# Mutating a minibinder against a YCII-related domain

A tyrosine on one of the target's helices lay at the heart of this binding site, where the starting binder gathered aliphatic, aromatic and charged side chains around its ring. The target was a YCII-related domain-containing protein from Actinomycetes, and the partner a 93-residue minibinder. All structures and outcomes here were computed, and none was checked by experiment.

Target sequence: MKYLLTINMHQGLWDGLSEEEHNSVYAAHERFLAATTESGEFICTKAFDSPAASHTVRIREDATEVATGLASDSETFLCGYYLVECASIDRAIELAALVPEARHTAVEVRPIIHEQGKE

Starting binder: SRSALESLRRARALRRRIEEIAADEGLSPEERNAALIEVARRLRDIAAQGNPERAELLSRIIRMAFVFQWNLARNLLRIVRNMERDLREEIRQ

Here is the predicted structure of the unmutated complex.
């Protein structure tokens, strides 16, 4: 079954980490990618541009409204994800625990129940 | 030292380059990221001369460019400012 592991970040938290702590975060992502590629569980990853490069679109009274930024004003935001295929949700949770953002913010494990399209 | 002074001049120039890249609204996201990664390589060369942990961090940024791409310019600015501070302290000694 496929699971989306969401990577969430908090700007103030990220900025407050030392260079050593940033290095550890990158190293943990490298280890996660290597391990899940070796096991065959890795499908893909996406990293998003900054929230300031994003746009939120709403329709109100038949008018299109476009705002710079994300729909939520939460201090945490989705900055990327891993898509994995593994045997169970328990395995997906084990994989999520290896993602370093589980220690700093959070990693969501989202089961995928429907998939359609080219990719 | 003279080597540290030269490194400081290079780091300051690279900081200005990051600021120029970040402000250039004519660059596509791909063009911006490619330019920032080239700066990261040059910062790594400076770091390799005296700070292997920082050089490794920059190597990881280059390899993993798309894992934490959001605010790549901001992250590089933070690193170069730390580098400049350390180099200024070295020159003072």
């Amino acid at each position: 079954m496929k699971y989306l592991l969401t990577i969430n970040m908090h700007q103030g938290l990220w900025d407050g980490l030392s260079e050593e702590e940033h290095n550890s975060v990158y190293a943990a992502h490298e280890r996660f990618l290597a391990a899940t590629t070796e096991s065959g569980e890795f499908i893909c990853t996406k990293a998003f541009d900054s929230p300031a490069a994003s746009h939120t679109v709403r329709i109100r009274e038949d008018a299109t409204e476009v705002a710079t930024g994300l729909a939520s004003d939460s201090e945490t935001f989705l900055c990327g994800y891993y898509l994995v295929e593994c045997a169970s949700i328990d395995r997906a949770i084990e994989l999520a625990a290896l993602v370093p953002e589980a220690r700093h913010t959070a990693v969501e494990v989202r089961p995928i129940i429907h998939e359609q399209g080219k990719e | 030292s003279r080597s540290a002074l030269e490194s400081l001049r290079r780091a300051r120039a690279l900081r200005r380059r990051i600021e120029e890249i970040a402000a250039d609204e004519g660059l596509s996201p791909e063009e911006r990221n490619a330019a920032l990664i080239e700066v990261a390589r040059r910062l790594r060369d400076i770091a390799a001369q005296g700070n292997p942990e920082r050089a490794e961090l920059l190597s990881r940024i280059i390899r993993m460019a798309f894992v934490f791409q959001w605010n790549l310019a901001r992250n590089l600015l933070r690193i170069v400012r730390n580098m400049e501070r350390d180099l200024r302290e070295e020159i003072r000694q």

That tyrosine, Y26, met the binder's helix 3. A binder loop lay against the target's W14 and neighboring strands, while helix 4 made polar contacts. Each mutant was compared with the parent sequence, the best design up to that point. All mutations were in the binder.

## 1. R32→K/V67→A/R74→Y

This triple mutant was predicted to be neutral. On helix 2, K32 lost arginine's salt bridge to target D49, while position 67 remained a marginal contact. On helix 4, R74 had packed on target Q11 and paired with D15; tyrosine instead packed on D15 and hydrogen-bonded to it. Neither salt bridge appeared indispensable, and the parent stayed.

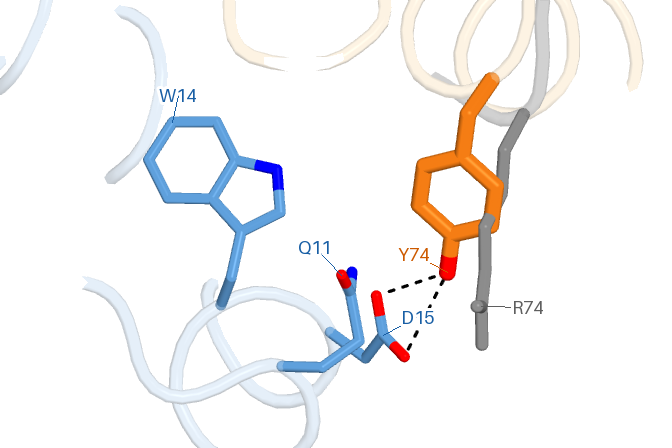
R74→Y beside target Q11, W14 and D15, with the old side chain gray, the new one orange and target residues blue. The close-ups each come from a single predicted structure, whose polar contacts are dashed; a bond that most other predictions lack is treated as absent in the text.

## 2. R54→E

R54→E was predicted to be strongly deleterious. R54, on helix 3, had formed a salt bridge with target E19, and the mutant could not be placed reliably. Setting one carboxylate against another probably turned attraction into repulsion.

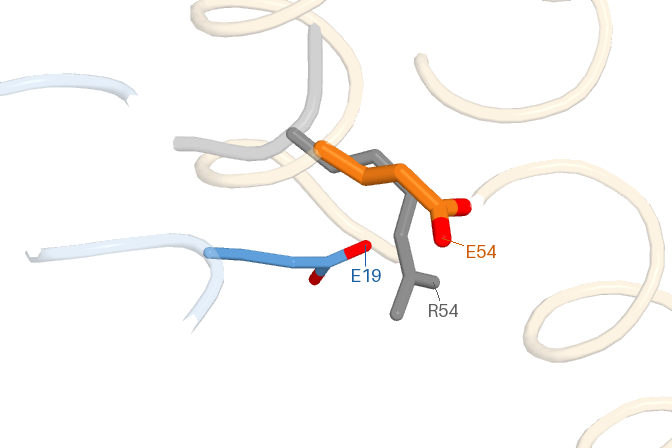
R54→E with target E19.

## 3. V67→A

Predicted affinity was essentially unchanged by V67→A. Valine, late in helix 3, had only grazed target A47 and Y82, and alanine grazed K46 and A47. The binder's F68 traded packing on target W14 and Y26 for Y82, suggesting some play in this region.

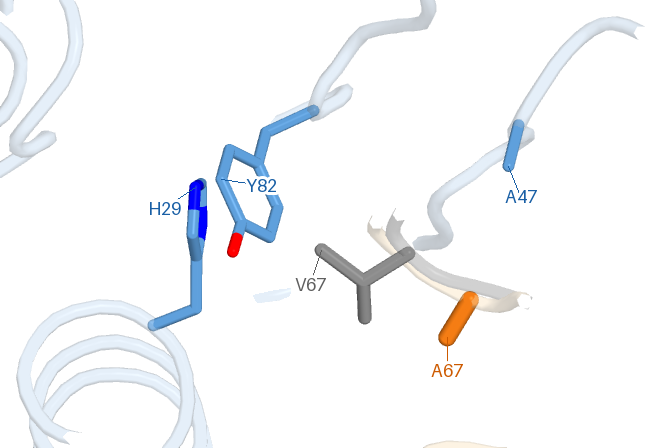
V67→A near target H29, A47 and Y82.

## 4. F66→M/R74→A/N75→S

This combination ranked worse. M66 lost phenylalanine's faint contact with target A47, and A74 gave up Q11 and D15. On helix 4, S75 hydrogen-bonded to target Y26, whereas asparagine had bonded to W14. The cost could not be assigned to any one mutation.

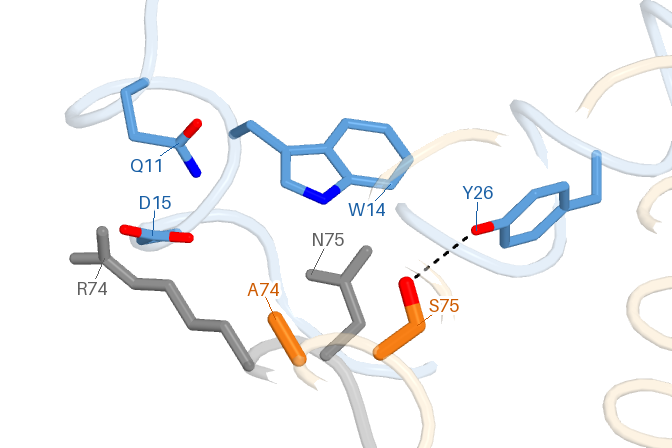
N75→S and R74→A with target Q11, W14, D15 and Y26.

## 5. R32→Q/I61→V/R63→K

The mutant was expected to be a weaker binder. Q32 lost the salt bridge to target D49, but on helix 3, V61 still packed on target Y26 and K63 still paired with target E30. Since mutant 1 had tolerated losing the D49 bridge, the shorter helix 3 side chains may have fitted less well.

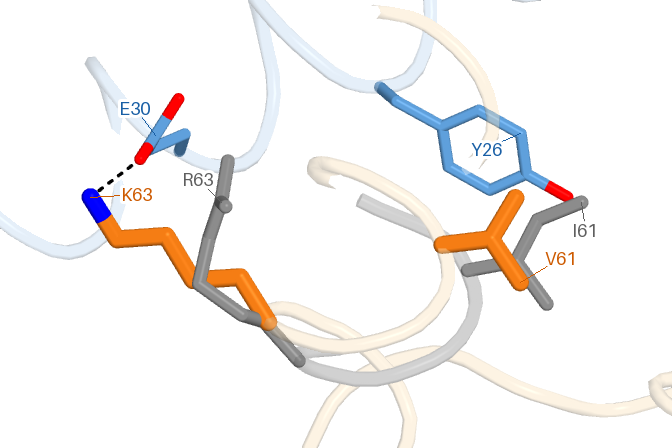
R63→K and I61→V with target Y26 and E30.

## 6. R54→K/R63→S/V67→A

Together, these mutations were computed to be unfavorable. K54 preserved the salt bridge to target E19, whereas S63 hardly reached target E30, and A67 stayed peripheral. V67→A had been neutral alone, which pointed toward one or both arginine replacements.

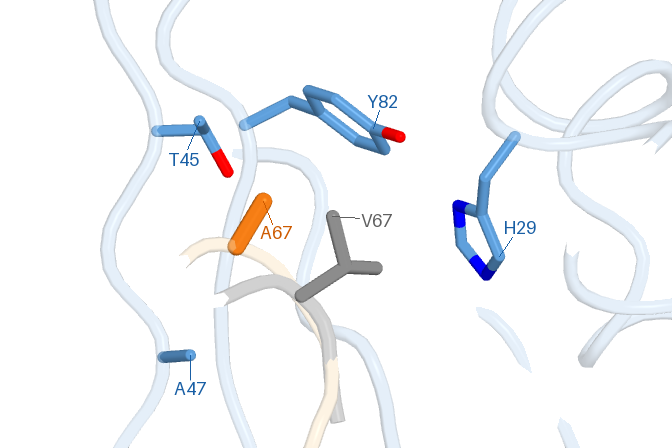
V67→A near target H29, T45, A47 and Y82.

## 7. N75→R

N75→R ranked far worse. Asparagine had hydrogen-bonded to target W14, and with arginine no convincing binding mode emerged. The long, charged side chain may have been too much for a space suited to a compact polar group.

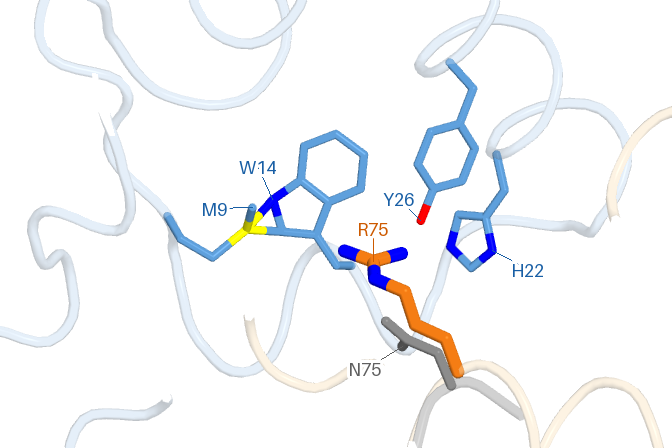
N75→R among target M9, W14, H22 and Y26.

## 8. R78→W

R78→W was predicted to be beneficial. On helix 4, arginine had hydrogen-bonded to target H22 and the backbone of L17. Tryptophan instead packed on E19 and H22. A broad, rigid ring plausibly covered this surface better than a flexible chain did. This mutant became the parent sequence.

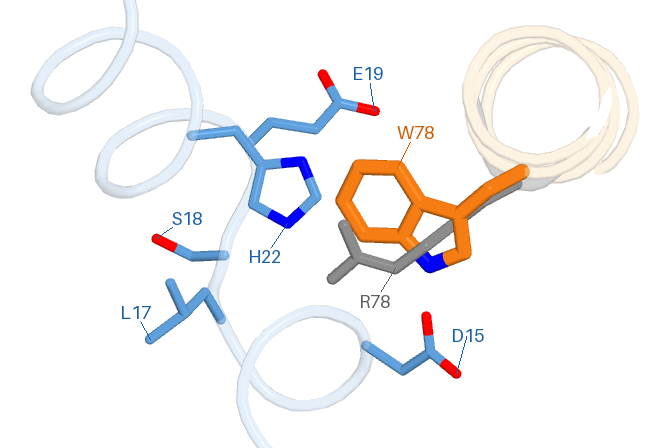
R78→W beside target D15, L17, S18, E19 and H22.

## 9. R54→M

Predicted affinity was much lower with R54→M. Methionine packed on target E19 and made a backbone-mediated hydrogen bond with it, but the salt bridge was gone. The binder's L57 and N82 also lost E19, and its acidic D86 now lay close to that glutamate. Packing apparently could not replace charge.

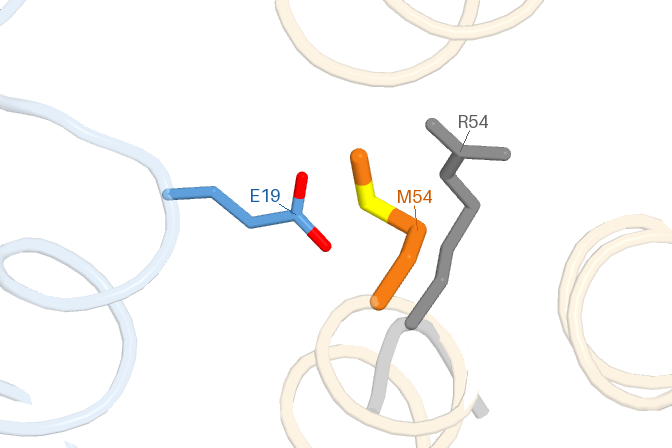
R54→M with target E19.

## 10. L57→V

L57→V was computed to be highly unfavorable. From helix 3, leucine had spanned target E19, H22, N23 and Y26; valine reached only N23 and Y26. Hydrogen bonds from binder R60 to target N23 and from binder N82 to target E19 also disappeared. Valine was probably too short to fill the space.

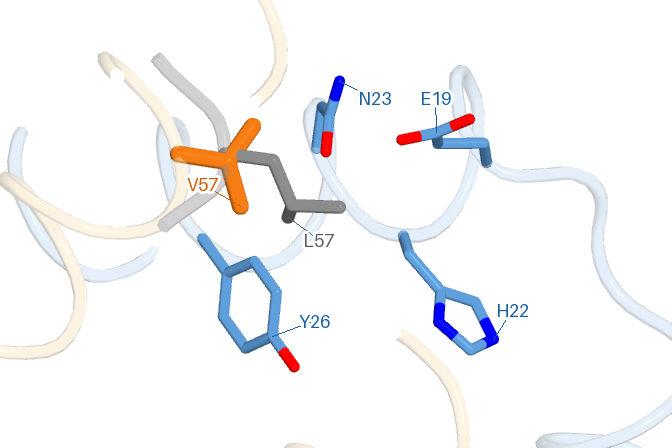
L57→V against target E19, H22, N23 and Y26.

## 11. R63→Y

The R63→Y mutant was expected to be a much weaker binder. Tyrosine could not reproduce arginine's salt bridge to target E30, and the modelled complex was unreliable. Lost charge, added bulk or both could have been responsible.

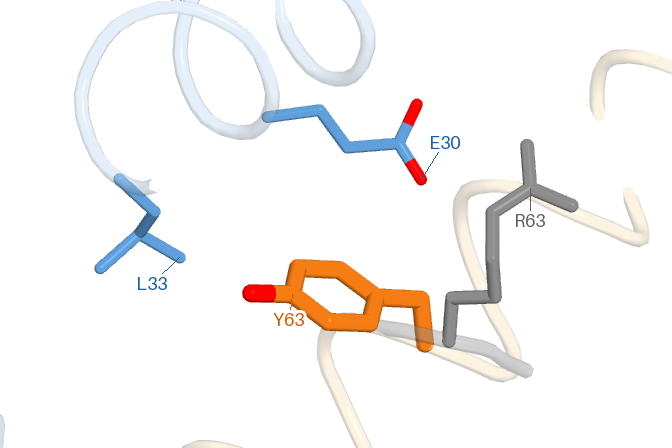
R63→Y, overlaid on the parent's pose, with target E30 and L33.

## 12. L57→E/R63→P/W70→H

This set ranked far worse, and no dependable binding arrangement was found. It put a charge in leucine's packing site, replaced the partner of target E30 with helix-disrupting proline, and shrank the loop tryptophan that had rested on target M9, Q11, W14, F77 and C79. Their separate effects remained unknown.

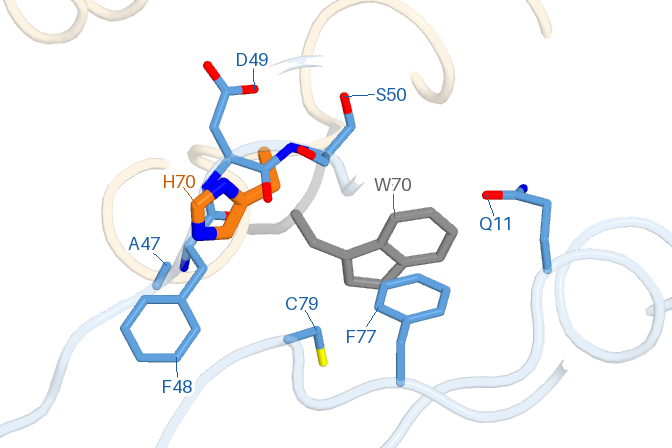
W70→H, overlaid on the parent's pose, near target Q11, F48, D49, F77 and C79.

## 13. E56→Y

E56→Y was predicted to be severely deleterious. Both glutamate and tyrosine only brushed target N23 from helix 3, and binder W78 even gained a hydrogen bond to the backbone of target D15. The contacts did not explain the result.

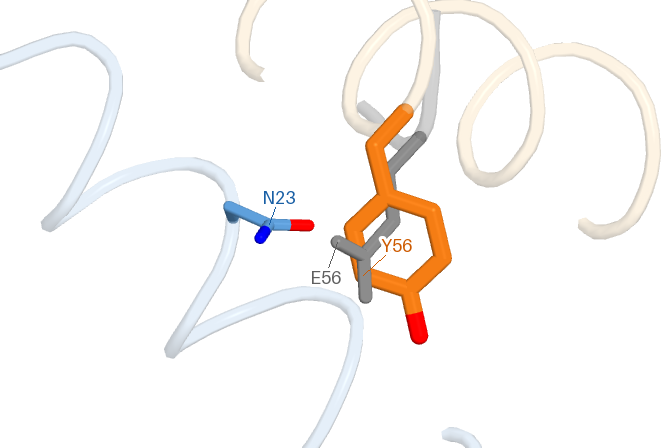
E56→Y near target N23.

## 14. W70→Q

W70→Q ranked about level with the parent, which was retained. Glutamine kept the packing on target M9 and C79 but lost Q11, W14 and F77, while binder N75 gained a hydrogen bond to target Y26. Despite its extensive contacts, the large ring seemed replaceable.

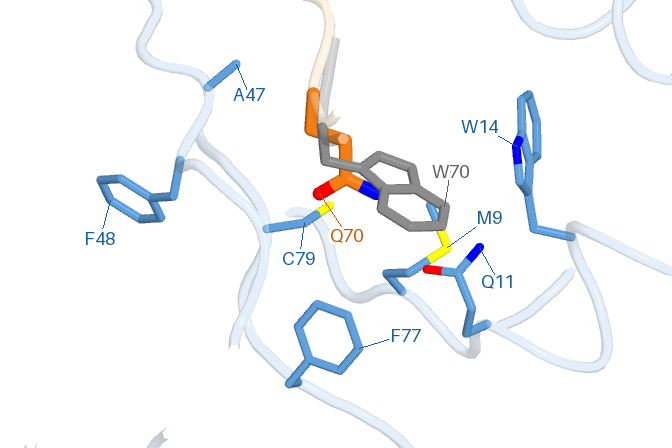
W70→Q among target M9, Q11, W14, F77 and C79.

## 15. R54→Q

With R54→Q, predicted affinity fell sharply. Glutamine hydrogen-bonded to target E19 in place of the salt bridge, and binder E53 came close to the like-charged target E20. Taken with the glutamate and methionine mutants, this suggested that the acidic patch needed a positive partner.

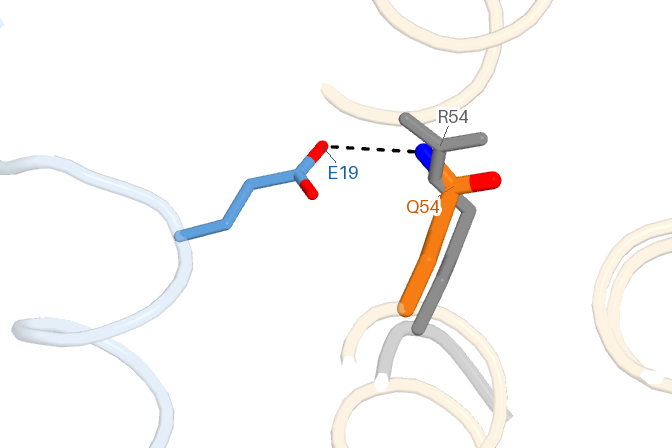
R54→Q with target E19.

## 16. E25→R/E30→R/R81→D

This triple mutant was expected to be a stronger binder. The binder's positions 25 (in a loop), 30 (helix 2) and 81 (helix 4) had no persistent target contact before or after. The added net positive charge might have suited the acidic target, but contacts offered no explanation. All three mutations were carried into the new parent sequence.

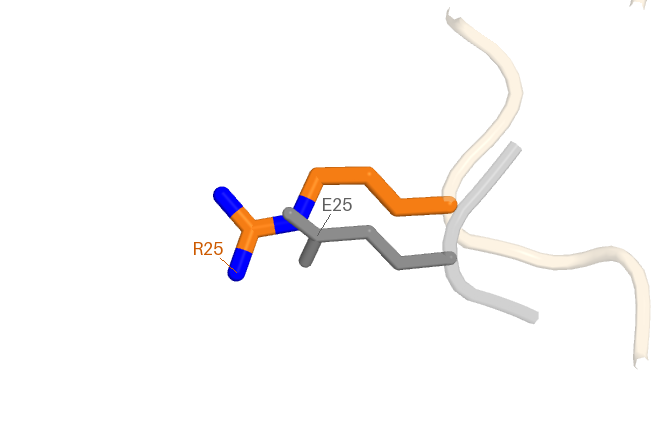
E25→R, with no target residue close enough to be drawn.

## 17. N71→K

N71→K was computed to be very unfavorable. Lysine kept this loop position's hydrogen bond to target Q11, yet binder F68 lost target V25, W70 lost Q11, and R32 lost D49. The longer side chain may have unsettled the loop.

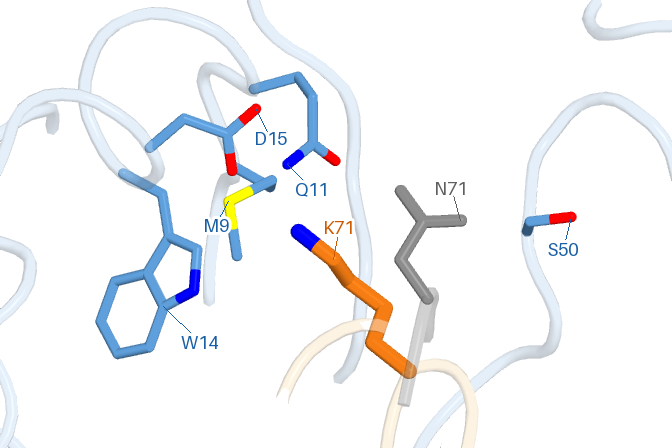
N71→K among target M9, Q11, W14, D15 and S50.

## 18. R32→S/E56→K/L57→W

This mutant ranked much worse and could not be positioned with confidence. It removed the partner of target D49, reversed a charge near target N23, and put a bulky ring where leucine had packed between target E19 and Y26. Crowding at position 57 was plausible but was not tested alone.

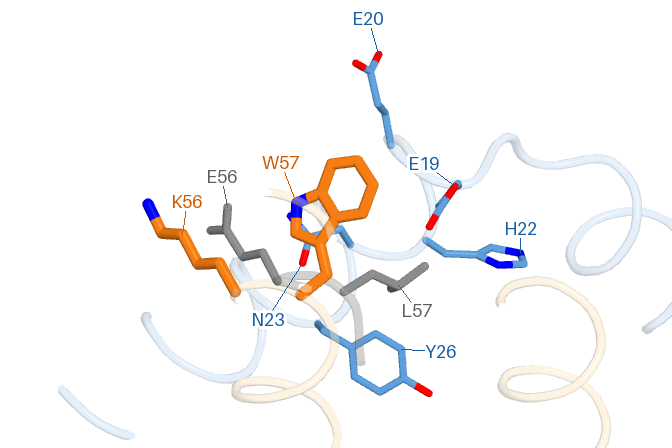
L57→W and E56→K with target E19, E20, H22, N23 and Y26.

## 19. W78→Y

Predicted affinity was lower for W78→Y. Tyrosine still packed on target E19 and H22 and added hydrogen bonds to the backbone of L17 and E19. Elsewhere, binder W70 lost its backbone bond with target F48, and N71 its bond with Q11. As with arginine, hydrogen bonding here seemed worth less than tryptophan's larger surface.

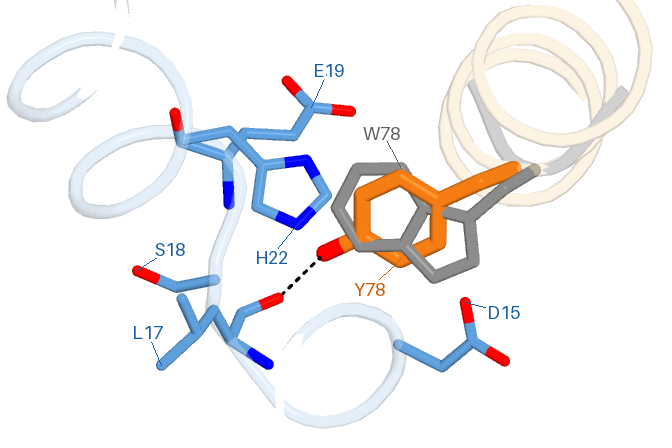
W78→Y beside target D15, L17, S18, E19 and H22.

## The best design

Mutant 16 was the best overall, carrying E25→R/E30→R/R78→W/R81→D. It ranked far better than the start, with a confidently predicted interface.

Final binder: SRSALESLRRARALRRRIEEIAADRGLSPRERNAALIEVARRLRDIAAQGNPERAELLSRIIRMAFVFQWNLARNLLWIVDNMERDLREEIRQ

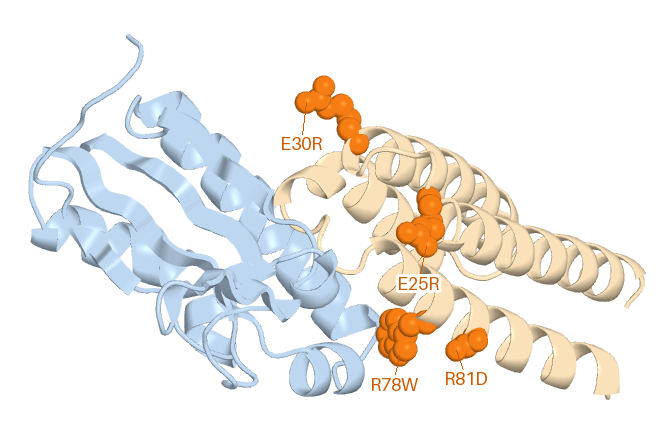
The final complex, with the target pale blue, the binder pale orange and side chains that differ from the start as orange spheres.

## What this target wants from a binder

The predictions favored positive side chains opposite the target's helical glutamates: binder R54 for E19 and R63 for E30. They favored leucine at position 57, bridging target E19 and Y26, and tryptophan at 78, covering E19 and H22. Compact asparagines at binder positions 71 and 75 suited target Q11 and W14. Binder R60, I61, M64 and F68 completed the packing around target Y26 and H29, though none was mutated alone.

Binder positions 67 and 70 tolerated alanine and glutamine respectively, and 32 and 74 accepted changes within one combination. The predictions argued against neutral or acidic residues at 54, shortening 57, tyrosine at 56 or 63, and long basic side chains at 71 or 75.